A minibinder against a Pseudactinotalea AAA family ATPase, one substitution or pair at a time

The surface covered by the binder was largely nonpolar, formed by two helical stretches of the target together with a neighbouring strand and loops. The target was an AAA family ATPase from Pseudactinotalea, possibly a single domain of it, and the binder was an 80-residue miniprotein. All structures and changes in binding described here were computed, and none was measured.

Target sequence: MQMRYVLGAPGVGKSTVLPLLTERLPGWVVLDWDWLMPAAMGLAGRPVREHQELWQPYAELVRSVLSGLGSVPVLLATVCTPQELDPGQGWPTGEWLLLDCDDEERVRRLSSRGGPEAGVLAALADAAEYRALGLPCIDTGRRDVAEVLDAVAVWARPQTMPADRA

Starting binder sequence: HEFDLEDWVKALNIVMKFQGELAEFVEEDGDDEDLMELLERFEEALEEKTGLSEEQVENAVIIVVIIILILRNQRRRRRR

Computed backbone of the complex, before any changes:
């Protein structure tokens, strides 16, 4: 399985980019970690991410869905770090990309959605943590949507082999 | 109405066990009647093994439907 992980804290623009990305990556399946989360939260009647006993079975469900996709290339947008989706825990080995924007832009985007201040602070803390991981990064605050899509698609595709140039 | 961790975990495990049937339904271009029969078997498995309320069962069905949509998208991608 060709696997690509796209990490981004809330407010970075993943929800805008992901639906459009499927058209830039023909033959790929584009998934969002959060697609099953609202129903899983509804089933639990409580948040899943803050409770390890809920987070682990949810993560296993997502991993099980990935394993059912066979050999098709997959891009997974996530808020989980490489340490959390470790190949030693049965996650597919893949390349990681960070989507990021500066704190001022993130606050502006999250505030326009009317979310609670505590959620904004948590998103800023997550963003700071993700920046420290040293991943390749695409800045979504300095690029329009088309530029972000192009950059992600170029990153996701396999590189041309040297033999192709010979 | 009342949260039960064991029932929640069982529900997710039942979803995972059904993934093979979901994949077959998609590969065989199952129709609405096939879907209704599949969902009925899934709901019966939930009723047998869990104490989930009707509202909780609806959320579990939503998870199954989303997985079906993912599998349909994967099949569409293979045919291109």
């Amino acid at each position: 399985m060709q696997m690509r992980y796209v990490l981004g804290a809330p407010g970075v623009g993943k929800s805008t980019v992901l639906p459009l990305l499927t058209e830039r990556l023909p033959g790929w399946v584009v998934l969002d970690w959060d697609w099953l989360m609202p129903a899983a939260m509804g089933l639990a009647g409580r948040p899943v991410r803050e409770h390890q006993e809920l987070w682990q079975p949810y993560a296993e469900l997502v991993r099980s869905v990935l394993s059912g996709l066979g050999s098709v290339p997959v891009l997974l947008a996530t808020v989980c770090t490489p340490q959390e989706l470790d190949p030693g825990q049965g996650w597919p080995t893949g390349e990681w990309l960070l989507l990021d924007c500066d704190d001022e832009e993130r606050v502006r985007r999250l505030s326009s959605r009317g979310g609670p201040e505590a959620g904004v602070l948590a998103a800023l803390a997550d963003a700071a943590e993700y920046r420290a991981l040293g991943l390749p990064c695409i800045d979504t605050g300095r690029r329009d949507v088309a530029e972000v899509l192009d950059a992600v698609a170029v990153w996701a595709r396999p590189q041309t082999m040297p033999a192709d140039r010979a | 109405h009342e949260f039960d961790l064991e029932d929640w975990v069982k529900a997710l495990n039942i979803v995972m066990k059904f993934q093979g049937e979901l994949a077959e339904f998609v590969e065989e271009d199952g129709d609405d009647e096939d879907l209704m029969e599949l969902l009925e078997r899934f709901e019966e498995a939930l009723e047998e093994k869990t104490g989930l309320s009707e509202e909780q069962v609806e959320n579990a069905v939503i998870i199954v439907v989303i997985i079906i949509l993912i599998l349909r998208n994967q099949r569409r991608r293979r045919r291109r």

The binder met the target mainly through its first and third helices. Helix 1 ran along target Pro57, Leu61 and Ser64, while helix 3 crossed from target Leu43 and Ala39 to the strand bearing Val29 and Leu31. Each design was made from the running best, initially the starting binder, and compared with it.

The first design combined F3Y, in the binder's opening loop, with M16F, in helix 1. Following these substitutions, predicted binding was greatly reduced. Binder Phe3 had rested against target Ala44, Arg46 and Leu54, and Met16 against target Glu60, Leu61 and Ser64. The variant could not be placed reliably on the target, so its contacts were unknown. Either the added hydroxyl or the rigid ring replacing a flexible chain might have been responsible. Neither was kept.

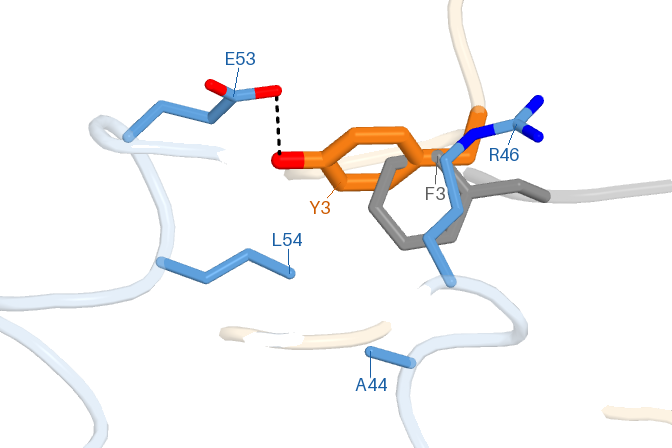
F3Y near target Ala44, Arg46, Glu53 and Leu54, with the old side chain in gray, the new one in orange and target residues in blue. Only one of the repeated predictions is pictured each time, with dashes for its possible hydrogen bonds; the description keeps to bonds found in a majority of the models.

Variant I62K, in helix 3, was predicted to be roughly affinity-preserving. Binder Ile62 had leaned on target Ala39, which the lysine only grazed, and binder Arg77 lost a hydrogen bond to the backbone of target Thr22. Tolerance of a charge suggested that position 62 lay at the rim of the interface. Ile62 stayed.

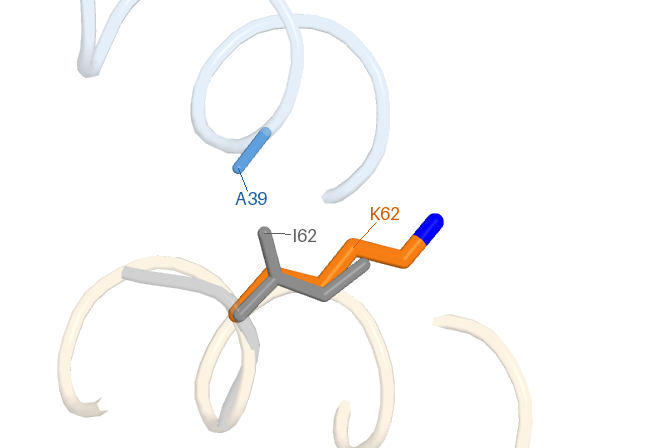
I62K beside target Ala39.

After Q56Y and I70W, both in helix 3, modelled binding was far worse than that of the running best. Binder Tyr56 touched target Leu43 and Gly45 but lacked the glutamine's hydrogen bond to the Leu43 backbone. Trp70 kept the isoleucine's partners, target Leu31, Trp35 and Val65, and added Val29 and Leu69. Contacts also shifted along helix 1, so the larger rings may have displaced the binder. Both were discarded, with the blame unresolved.

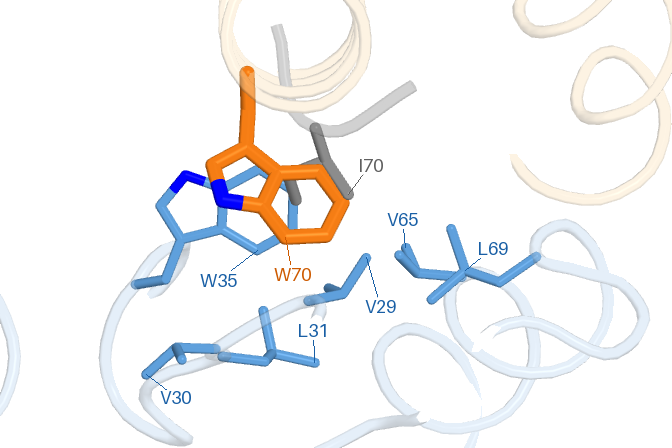
I70W among target Val29, Leu31, Trp35, Val65 and Leu69.

Following L5N, in helix 1, computed binding fell sharply. Binder Leu5 had lain against target Glu53, and the variant yielded no trustworthy complex. Asparagine is polar and a poor helix former, so it may have unsettled the start of the helix or removed useful nonpolar surface. Leu5 was retained.

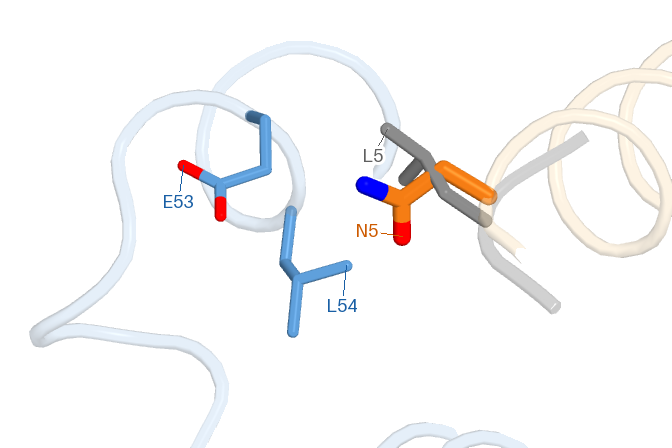
L5N near target Glu53 and Leu54, with the variant laid onto the earlier design's pose.

The variant carrying L12M in helix 1 and Q74I in helix 3 was predicted to be affinity-lowering. Binder Met12 kept the leucine's contact with target Pro57 and reached Leu61. Ile74 still met target Val29, Leu69 and Val72, but could not make the glutamine's hydrogen bond to the Leu69 backbone. Elsewhere, binder Trp8 lost its hydrogen bond to the backbone of target Ala40, and binder Ile70 parted from target Val65. The two effects could not be separated, and the pair was dropped.

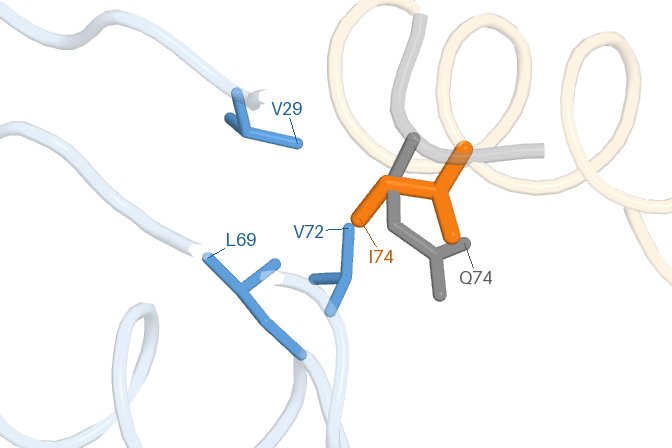
Q74I beside target Val29, Leu69 and Val72.

Expected binding after I67M, in helix 3, was worse than that of the running best. Both side chains touched target Val65, but binder Gln19 lost its packing against target Ser64 and Val65 while gaining a hydrogen bond to the Ser64 backbone. The longer, more flexible methionine may have disturbed the fit around Val65, and Ile67 remained.

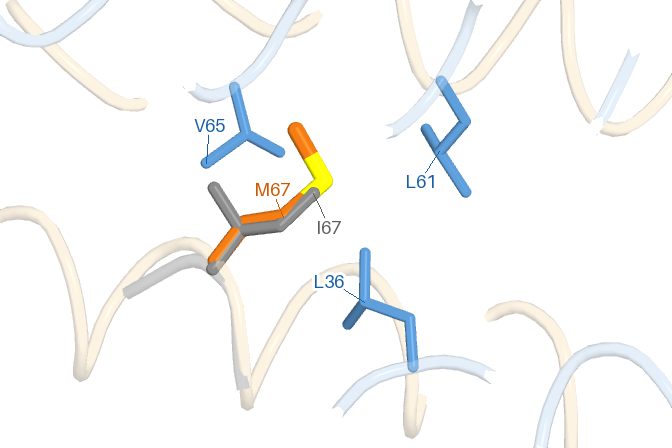
I67M near target Leu36, Leu61 and Val65.

Following A60G and Q74A, both in helix 3, predicted binding was enhanced. Binder Ala60 had made no steady contact, and Gly60 just brushed target Leu43. Ala74 gave up the hydrogen bond to target Leu69 and only skimmed Val29, Leu69 and Val72. Meanwhile binder Trp8 moved its hydrogen bond from the backbone of target Ala40 to that of Leu54, and binder Ala11 met target Leu43. Smaller side chains may have let the helices settle differently, although neither substitution could be credited alone. This design became the running best.

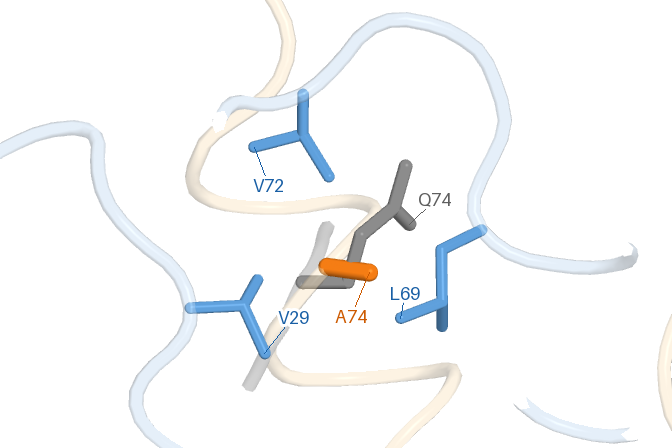
Q74A beside target Val29, Leu69 and Val72.

Variant I63V, in helix 3, was computed to be affinity-lowering. In the running best, binder Ile63 touched target Ala39, Ala40 and Leu43, whereas valine reached only Ala39. Removing a single carbon apparently left this nonpolar patch underfilled, and isoleucine was kept.

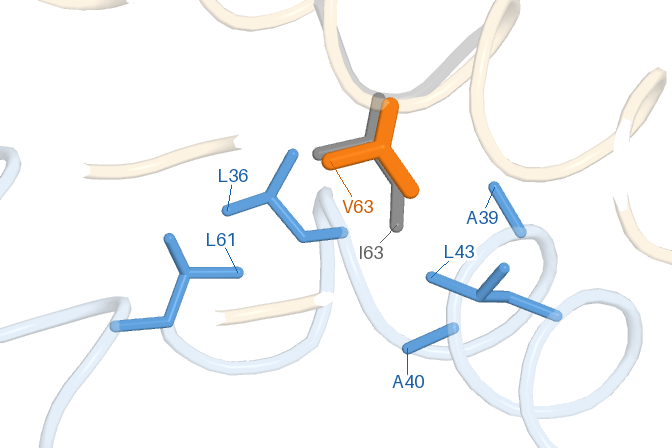
I63V near target Ala39, Ala40 and Leu43.

Predicted binding after I70A was far worse than that of the running best. Binder Ala70 lost the isoleucine's contacts with target Leu31, Trp35 and Val65 and made only a faint one with Leu69. Binder Trp8 also returned to its earlier hydrogen bond. Since this substitution came alone, it pointed to hydrophobic bulk at position 70 as a major support of the interface. Ile70 stayed.

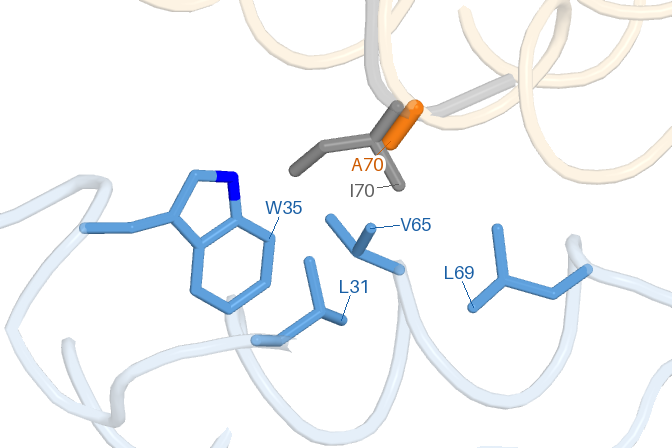
I70A among target Leu31, Trp35, Val65 and Leu69.

Following F3Y and L52E, both in binder loops, modelled binding was greatly reduced. Binder Tyr3 kept target Arg46 but lost Ala44 and Leu54, and binder Trp8 lost its hydrogen bond to Leu54. Glu52, like the leucine before it, hardly reached target Leu43. Both designs containing Tyr3 had now fared badly, which cast suspicion on it, though each carried a second substitution. Neither change was adopted.

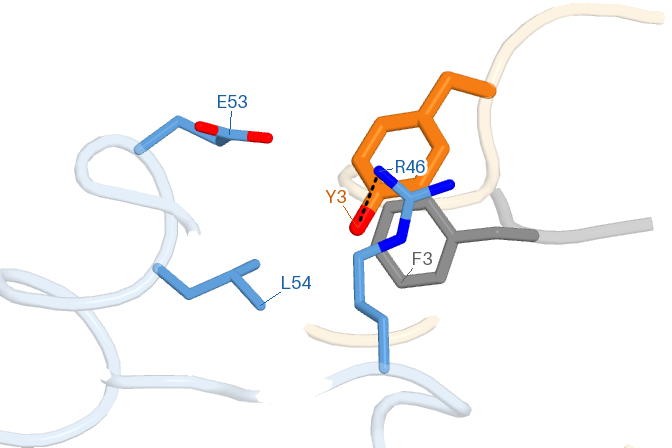
F3Y near target Arg46, Glu53 and Leu54, with the old binder laid onto the new pose.

Variant I63F was predicted to be strongly affinity-lowering. Binder Phe63 kept target Ala39 and Ala40, lost Leu43, and extended to Leu36 and Leu61. Binder Asn59 and Ile62 came away from target Ala39, and binder Ile70 from target Trp35, as though the ring had propped helix 3 off the surface. Taken with the valine result, this suggested a space closely matched to isoleucine, which was retained.

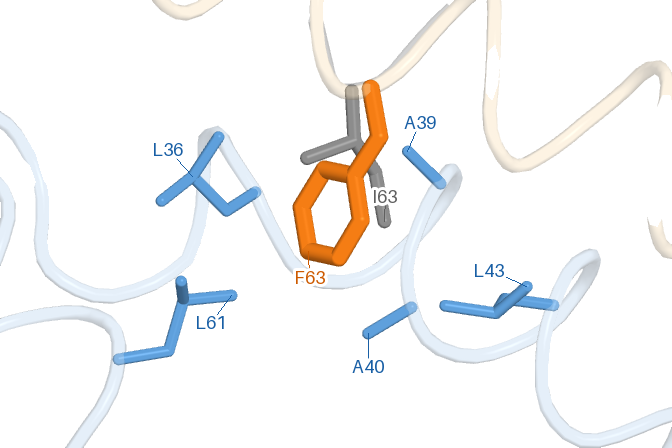
I63F among target Leu36, Ala39, Ala40, Leu43 and Leu61.

Computed binding after L12I was better than that of the running best. Binder Ile12 held the contact with target Pro57 and added Leu61, with no change noted elsewhere. Methionine had also reached Leu61, in a pair that fared worse, so the benefit may have lain in making that contact with a compact side chain that left its neighbours undisturbed. Ile12 was carried forward.

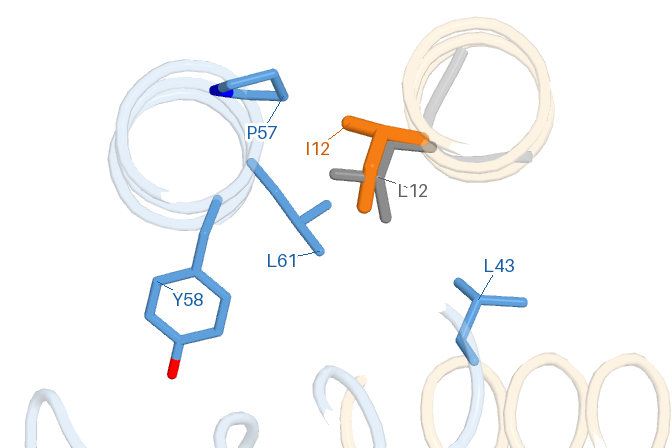
L12I near target Leu43, Pro57, Tyr58 and Leu61.

Following I70V, predicted binding was reduced. Binder Val70 still touched target Leu31 and Trp35 but fell short of Val65, and binder Asn59 lost target Ala39. The penalty was milder than for alanine, consistent with a hydrophobic site that valine only partly filled. Isoleucine again remained.

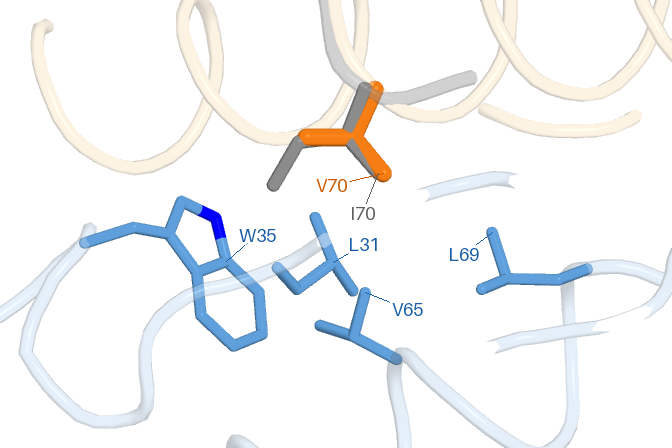
I70V among target Leu31, Trp35, Val65 and Leu69.

The variant with F3V and R77I, the latter in helix 3, was modelled as affinity-enhancing. Binder Val3 gave up target Arg46 and Leu54 but stayed against Ala44, now with a hydrogen bond between the two backbones, while binder Glu2 took up contact with Arg46. Ile77 lost the arginine's hydrogen bond to the backbone of target Trp28, kept Gly27, Trp28 and Val29, and added Val72. A closer approach of the loop, a better nonpolar match near the strand, or both could explain the gain. The pair entered the running best.

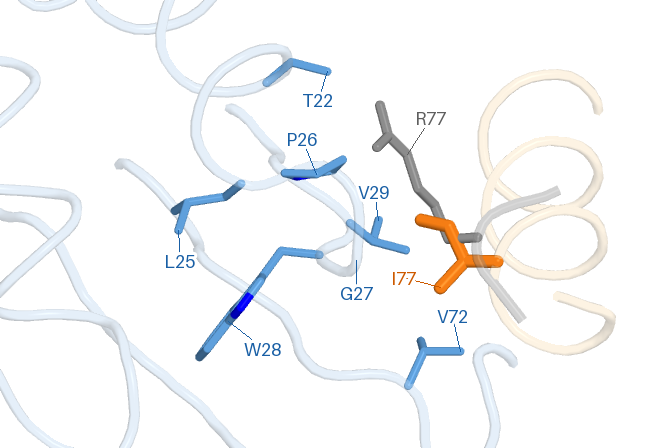
R77I near target Gly27, Trp28, Val29 and Val72.

Expected binding after E2K, in the opening loop, was on par with that of the running best. Binder Lys2 lay against target Arg46 as the glutamate had. Reversing the charge made little difference, which argued against an important electrostatic pairing there. Glu2 was left in place.

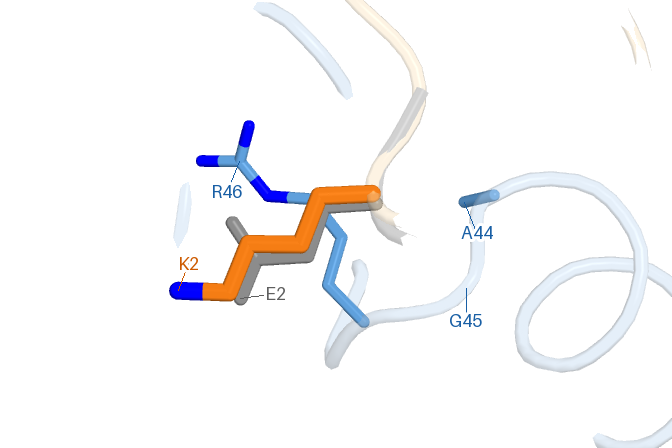
E2K near target Ala44, Gly45 and Arg46.

Following Q19F in helix 1 and the reversion I77R, predicted binding was reduced. Binder Phe19 stayed against target Ser64 and Val65 and reached Gly68, but lost the glutamine's hydrogen bonds to Ser64 and the Val65 backbone. Arg77 regained its hydrogen bond to target Trp28 and let go of Val72. Either substitution could have caused the decline, and neither was kept.

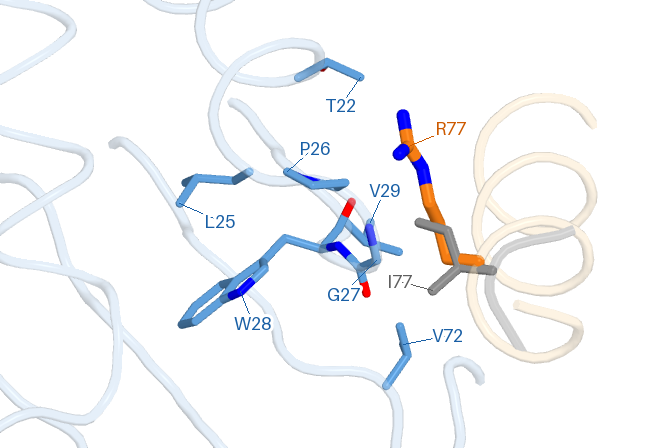
I77R near target Gly27, Trp28, Val29 and Val72.

The best design overall therefore carried F3V, L12I, A60G, Q74A and R77I. It was predicted to bind far better than the starting binder, and its interface was modelled with confidence.

Final binder sequence: HEVDLEDWVKAINIVMKFQGELAEFVEEDGDDEDLMELLERFEEALEEKTGLSEEQVENGVIIVVIIILILRNARRIRRR

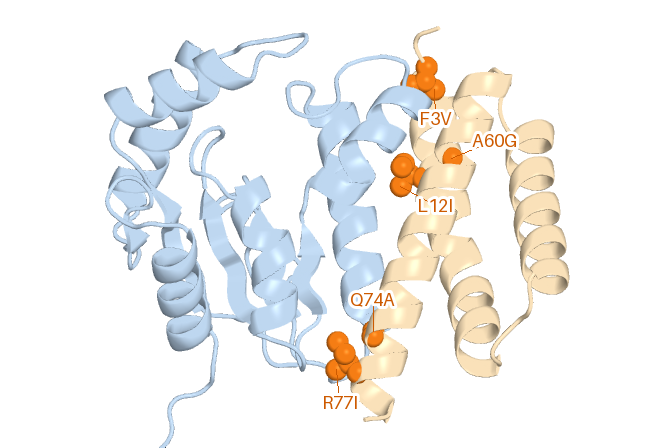
The final complex, with the target in pale blue, the binder in pale orange and side chains that differ from the start as orange spheres.

For this target, the predictions favored closely fitted aliphatic side chains. The clearest cases were binder Ile70 against target Leu31, Trp35 and Val65, Ile63 against target Ala39 and Ala40, and Ile12 against target Pro57 and Leu61. Binder Ile67, beside target Val65, and Leu5, beside target Glu53, also outperformed their replacements. Binder Trp8, lying between the target helices, and the hydrogen-bonding Gln19 and Gln56 persisted in the final interface, although their individual worth was never isolated. Gly60 with Ala74, and Val3 with Ile77, were favored as pairs, while positions 2 and 62 tolerated lysine. The predictions argued against shortening the side chain at 63 or 70, against asparagine at 5 and methionine at 67, and against new aromatic residues: every design that introduced one fared worse, though only Phe63 was tested alone.